# A nanobody against a helix-turn-helix DNA-binding domain protein

Target sequence: MSDNQATDGPRFPHVHVELVGQDGNAMSIIGRVAAALRGGGADTREVNQFVNEAMSGDYDNVIATACRWVEVS

Starting nanobody: QVQLQESGGGLVQAGGSLRLSCAASGRTSSILAMGWFRQAPGKEREFVTAITLSGGSTNYADSVKGRFTISRDNAKNTAYLQMNSLKPEDTAVYYCAGLDVDRYRGGEGKFYWGQGTQVTVSS

Predicted structure:
Amino acid sequence: MSDNQATDGPRFPHVHVELVGQDGNAMSIIGRVAAALRGGGADTREVNQFVNEAMSGDYDNVIATACRWVEVS
Amino acid sequence: QVQLQESGGGLVQAGGSLRLSCAASGRTSSILAMGWFRQAPGKEREFVTAITLSGGSTNYADSVKGRFTISRDNAKNTAYLQMNSLKPEDTAVYYCAGLDVDRYRGGEGKFYWGQGTQVTVSS
Repeated sequence: MSDNQATDGPRFPHVHVELVGQDGNAMSIIGRVAAALRGGGADTREVNQFVNEAMSGDYDNVIATACRWVEVS
Repeated sequence: QVQLQESGGGLVQAGGSLRLSCAASGRTSSILAMGWFRQAPGKEREFVTAITLSGGSTNYADSVKGRFTISRDNAKNTAYLQMNSLKPEDTAVYYCAGLDVDRYRGGEGKFYWGQGTQVTVSS
């Protein structure tokens, strides 16, 4: 939960991505979420923003970024 | 479709340096990131490093941080991996990988892979 948000939840709350039981490497997760964002209406700029945010840290950052952008299960 | 061609591998003494290149050709406009994985004999393929093509964000496996540097030349659709302070445990086949979001069906990412280039670090 963000302390400075006007609403709770991810940027694209209608986009759902299953990560449990899937390929666990960071690049596979980034690709899976980026594709879901594209299919859920994110434009190219938004998809690139997600990828850059996710890539900017370690594996925990990839998961945290995914949760900020989409509904993760 | 996208083709990835690696180059720059070889035999080097411990402490030495090598520079790998990976050139992408074909329908490259939907590639979001490029990077390398490596596979040593008897081990699973492991992530080494990647760079995003739009923002230049980089990520490195802990085992290579401070020794390896990834960069890109978007005009040539090419990524470069500078490997310094090489150790015998860096010995592996290095595979270039490309993340292409338009290739996904059903939301799962799929990498394009190069053919691999051998890096051998002698003690």

The site is mostly helical. The nanobody's framework meets target M27, CDR3 lies over the stretch from M27 to R38, and CDR2 covers N48, V51, N52, M55 and the loop beyond. Numbering runs sequentially along each chain, without an antibody scheme, and swaps always refer to the binder.

Every structure and binding outcome here is a computed prediction, not a measurement.

## Binder L99 and T52

Round 1. Would S54D/L99V be predicted to help or hurt binding?

Result: Hurt. In the starting design, S54 rests against target N48 and L99 against target I30 and G31. The variant has no reliable pose. Valine's shorter reach or aspartate's charge could be responsible.

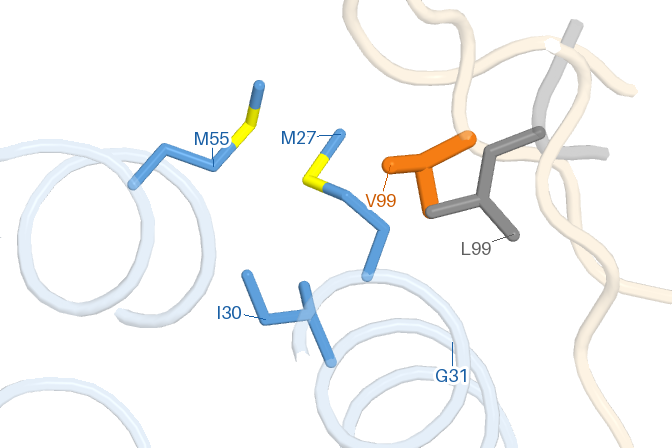
L99V near target M27, I30 and G31, with the old side chain gray, the new one orange and target residues blue. Only one of the repeated predictions is pictured each time, with dashes for its possible hydrogen bonds; only those that persist from model to model count as bonds in the text.

Round 2. True or false: L99F/D102K/Y104H would cost the binder some predicted binding.

Result: True, a great deal. D102 forms a salt bridge with target R38, where lysine would bring like charges together. The swaps also change L99 and the Y104 ring on target G31 and A35, and without a dependable pose the blame cannot be divided.

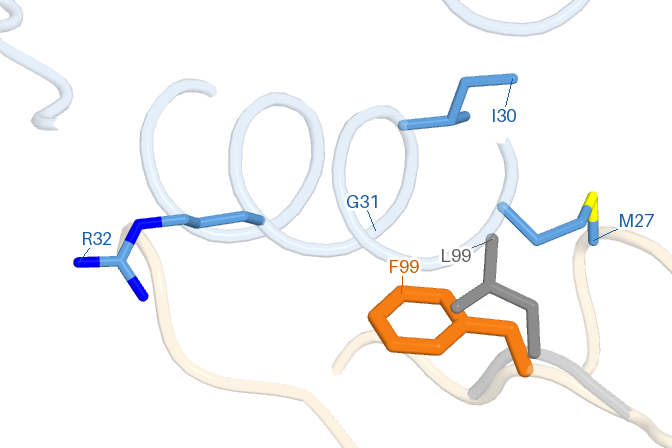
L99F laid onto the earlier pose, near target I30, G31 and R32.

Round 3. Is T52I/S54L/E108D predicted to be better, worse or the same as the running best?

Result: Worse. T52 packs on target V51, N52 and M55 and hydrogen-bonds to N52, which isoleucine's side chain cannot do. Leucine removes the hydroxyl beside target N48, and aspartate shortens the side chain pairing with target R32. No clear pose emerges.

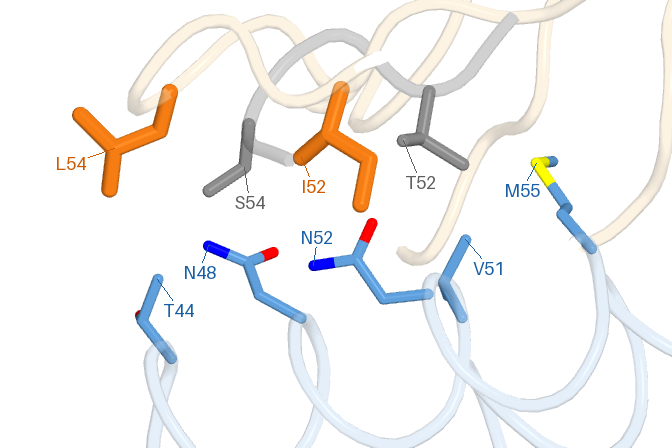
T52I and S54L near target N48, V51, N52 and M55.

Round 4. True or false: I51L/T52S would outperform the running best in predicted binding.

Result: False, it underperforms, and its placement is uncertain. I51 only grazes target M55. Serine keeps the hydroxyl of T52 but lacks its methyl, so packing may matter here too, though I51L could contribute.

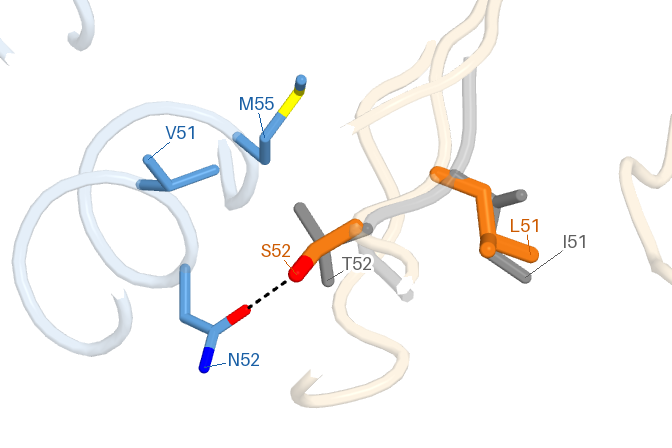
T52S and I51L near target V51, N52 and M55.

## Binder F111 and the CDR2 turn

Round 5. Would T52Y/N59H/F111N help or hurt the modelled interaction?

Result: Hurt, badly, leaving no trustworthy pose. Tyrosine may crowd the space T52 fills, and histidine may disturb the hydrogen bonds from N59 to the backbone of target M55 and G57. F111N removes a ring from target M27 and S28.

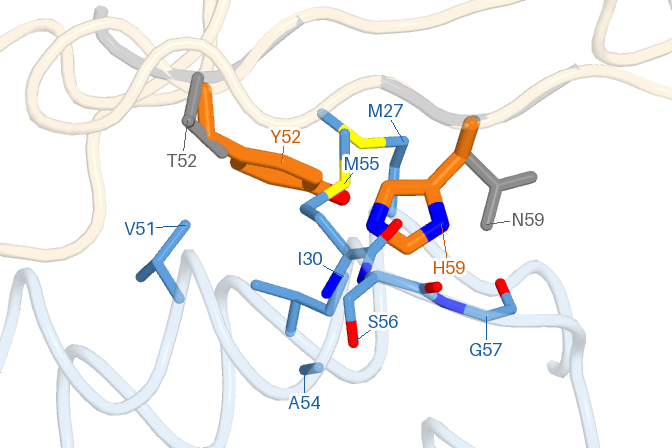
T52Y and N59H laid onto the earlier pose, near target V51, M55 and G57.

Round 6. True or false: G56S/L99F/F111S would weaken predicted binding.

Result: True, severely. G56 hardly meets target N52, but glycine may let the loop turn. The other swaps enlarge the side chain on target I30 and shrink the one on target M27. The model cannot place this variant with confidence.

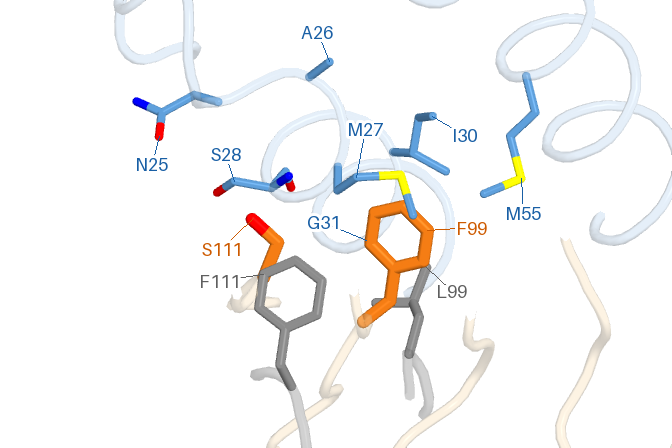
L99F and F111S near target M27, S28, I30 and G31.

Round 7. Is A50S/G55L/F111Y expected to bind better, worse or the same?

Result: Much worse. A50 and F111 both touch target M27, and each gains a hydroxyl that may suit methionine poorly. G55, whose backbone hydrogen-bonds to target N52, gains a bulky side chain. With no settled pose, these causes remain guesses.

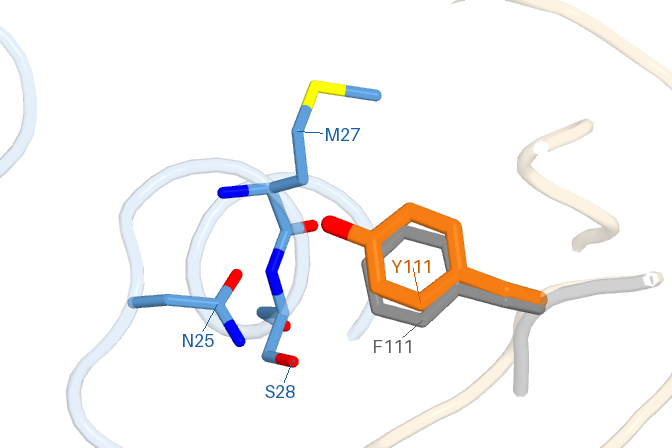
F111Y laid onto the earlier pose, near target N25, M27 and S28.

## Binder positions 57, 59 and 101

Round 8. True or false: S57K/N59Y/V101L would beat the running best in predicted binding.

Result: True, by a wide margin. K57 gives up serine's hydrogen bonds to target N52 and packs on N52 and M55. Tyrosine at 59 spreads over target A26, M55, G57, D58 and Y59, exchanging asparagine's hydrogen bonds for one to the backbone of target Y59. L101 keeps target A34 and A35 and adds R38 and V47. Broader packing plausibly explains the gain, and all three swaps carry forward.

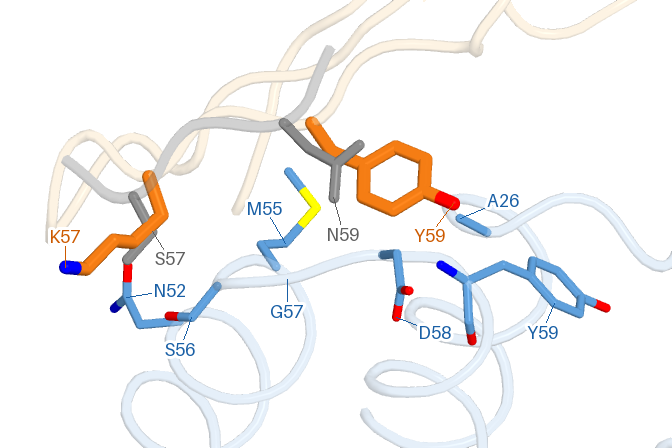
N59Y and S57K near target A26, N52, M55, D58 and Y59.

Round 9. Would K57N/L101V/D102Q help or hurt predicted binding?

Result: Hurt, considerably. N57 hydrogen-bonds to the backbone of target N52, but V101 loses target R38 and V47, and Q102 drops the faint contact D102 had with R38. Binder S54 also leaves target N48, and binder Y59 leaves target M55. The loss may be spread across both loops.

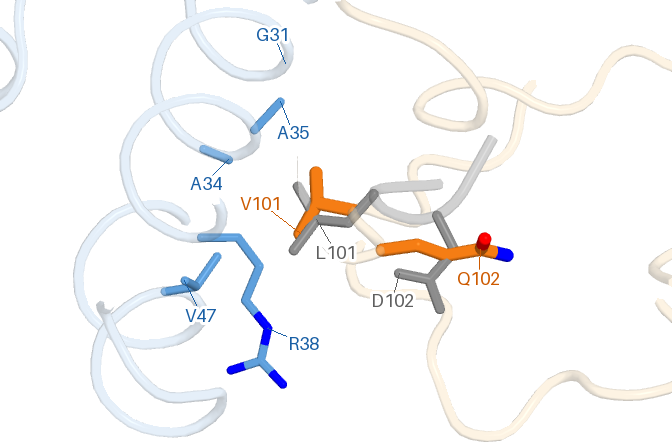
L101V and D102Q near target A34, A35, R38 and V47.

Round 10. True or false: G56T/L101V would give up some predicted binding.

Result: True, a large amount, and the pose becomes unreliable. Valine shortens the side chain lying on target A34, A35, R38 and V47. However, G56 has little target contact to lose, and branched threonine might instead strain the CDR2 turn.

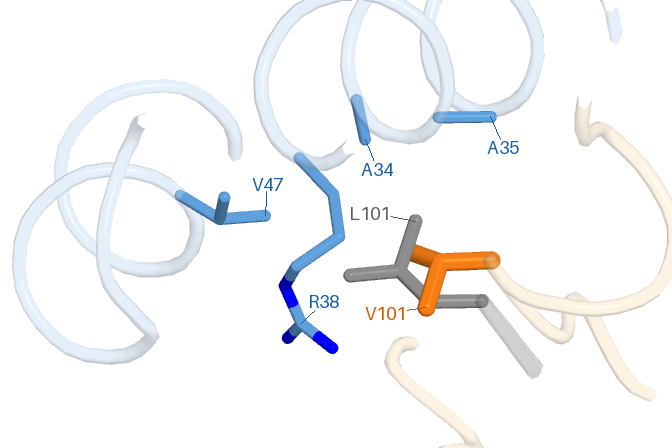
L101V near target A34, A35, R38 and V47.

## CDR3 and its neighbouring loops

Round 11. Is L32Y/S54M/F111N predicted to be better, worse or the same?

Result: Far worse. In CDR1, L32 brushes target A34, V47, N48 and V51, where tyrosine may not fit. The hydroxyl by target N48 and the ring on target M27 also go, and no convincing pose remains.

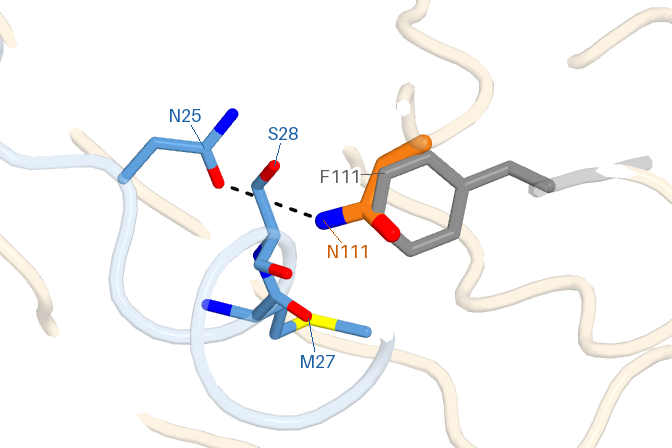
F111N near target N25, M27 and S28.

Round 12. True or false: G109R/F111W would outperform the running best in the model.

Result: False, it falls far short. G109 skims target G31 and A35, perhaps leaving no room for arginine, while tryptophan enlarges the ring on target M27. Crowding is plausible, but the pose is too uncertain to show it.

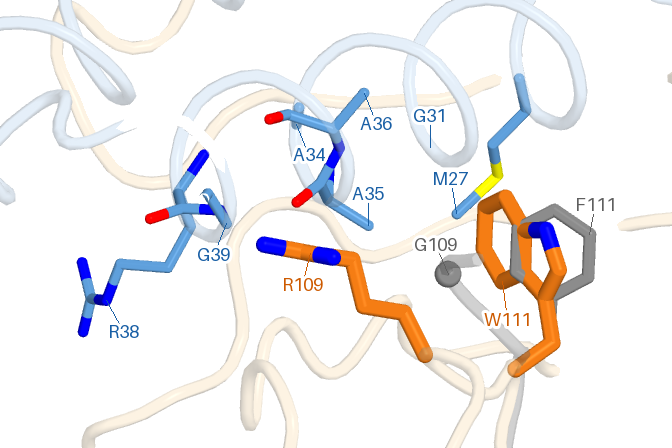
F111W and G109R laid onto the earlier pose, near target M27, G31, A35 and R38.

Round 13. Would G55E/K57N/K110I be expected to help or hurt binding?

Result: Help. K110 had no steady contact, whereas I110 packs on target G31, A34 and A35, whose small size leaves a surface suited to a nonpolar side chain. E55 trades a backbone hydrogen bond for packing on target N52, and N57 bonds to that residue's backbone while staying on M55.

Elsewhere, S54 switches from packing to hydrogen bonding with target N48, L32 reaches N48, L101 reaches target T44, and binder F37 and F47 leave target N25. No swap can take sole credit, and all three carry forward.

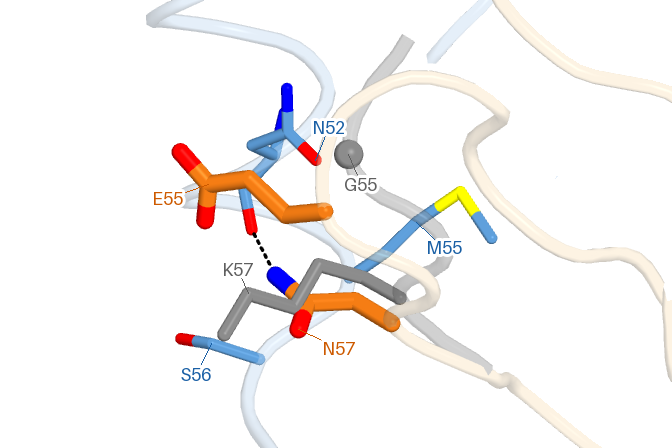
K57N and G55E near target N52, M55 and S56.

Round 14. True or false: Y104F/F111V would cost some predicted binding.

Result: True. Y104 lies on target A35 and G39, but phenylalanine merely brushes A35. V111 loses the hold F111 had on target M27 and G31. Both smaller side chains appear to leave the helix less covered.

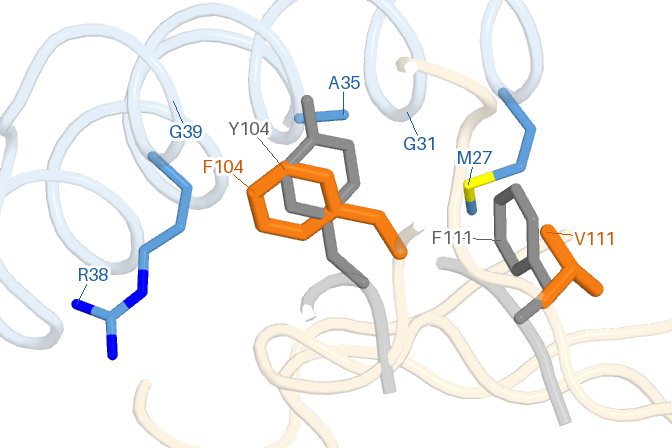
Y104F and F111V near target M27, G31, A35 and G39.

Round 15. Is E55Y/I110M computed to be better, worse or the same?

Result: About the same, so the running best stands. Y55 packs on target N52 as glutamate did, suggesting that the charge is dispensable. M110 keeps target A34 and A35 but loses G31, while binder F47 regains target N25.

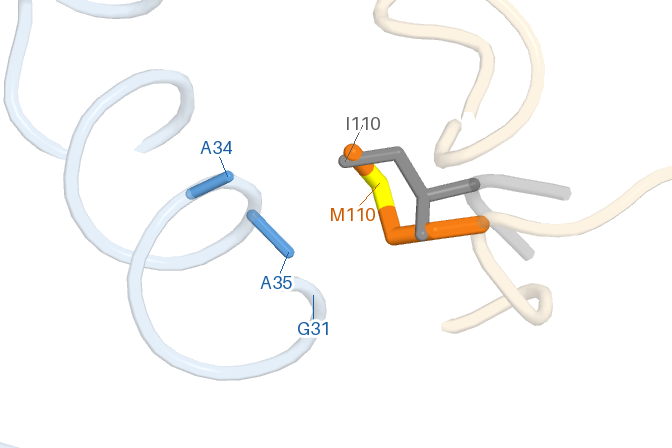
I110M near target G31, A34 and A35.

## The edges and centre of the site

Round 16. True or false: Y59M/L101V would outperform the running best in predicted binding.

Result: True. M59 gives up target D58 and the backbone hydrogen bond to target Y59, keeps A26 and V62, and adds M55. Flexible methionine may suit this nonpolar patch. V101 loses target R38 but keeps T44 and V47. Since L101V also appears in two losing rounds, its effect probably depends on the accompanying residues. Both swaps carry forward.

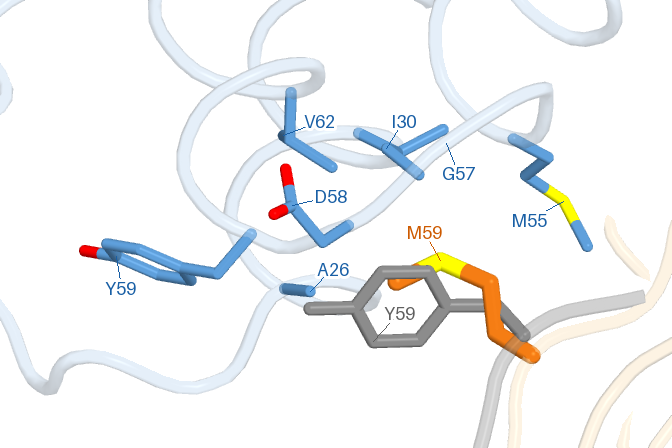
Y59M near target A26, M55, D58 and V62.

Round 17. Would L53S/D102Y/R103D help or hurt the predicted interaction?

Result: Hurt. Positions 53 and 103 have no steady target contact before or after. Y102 replaces the salt bridge to target R38 with a glancing touch, the likeliest cause, even though L99 gains packing on target V51.

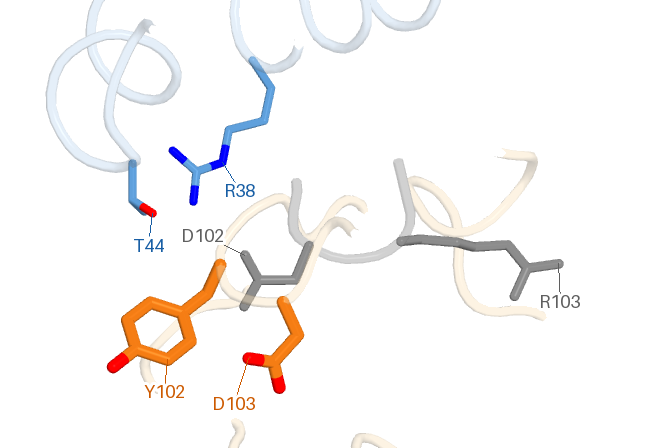
D102Y and R103D near target R38 and T44.

Round 18. True or false: S54A/L99Y/F111Y would reduce predicted binding.

Result: True, sharply. A54 loses serine's hydrogen bonds to target N48 and N52. Y99 packs on target G31 and bonds to its backbone, where leucine made only light contacts. Y111 trades packing on target M27 and G31 for a bond to the M27 backbone. Meanwhile V101 leaves target T44, and Y104 leaves target A35 and G39. The new hydrogen bonds apparently cannot repay those losses.

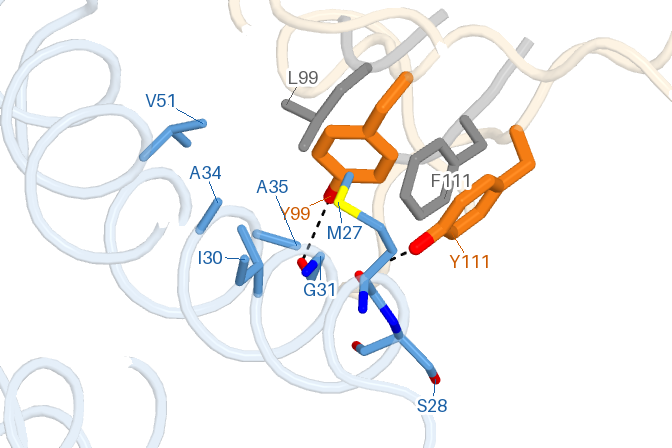
L99Y and F111Y near target M27, I30, G31 and A34.

## What the target wants

The best design comes from round 16 and differs from the start by G55E/S57N/N59M/K110I. It has a confidently modelled interface and is predicted to bind far better than the start.

Final nanobody: QVQLQESGGGLVQAGGSLRLSCAASGRTSSILAMGWFRQAPGKEREFVTAITLSEGNTMYADSVKGRFTISRDNAKNTAYLQMNSLKPEDTAVYYCAGLDVDRYRGGEGIFYWGQGTQVTVSS

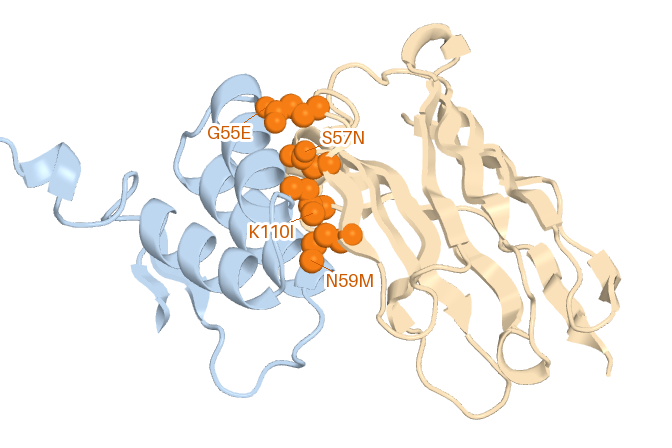
The final complex, with the target pale blue, the binder pale orange and side chains that differ from the start as orange spheres.

The predictions favor nonpolar cover on the first contacted helix. Binder F47, A50 and F111 surround target M27, I110 lies on G31, A34 and A35, and Y104 covers A35 and G39. Beside them, acidic D102 pairs with target R38, and V101 and L32 meet target V47.

In CDR2 they favor small polar side chains around target N48 and N52, namely T52, S54 and N57, with a larger, mostly nonpolar residue at 59 to reach target A26, M55 and V62. Positions 55, 57, 101 and 110 show some latitude.

The predictions discourage losing the acid at 102, filling in G56 or G109, and replacing T52, S54, L99, Y104 or F111, even with close relatives. Every variant that changes one of these fares worse, though always alongside other swaps, so the case against any single swap remains an inference.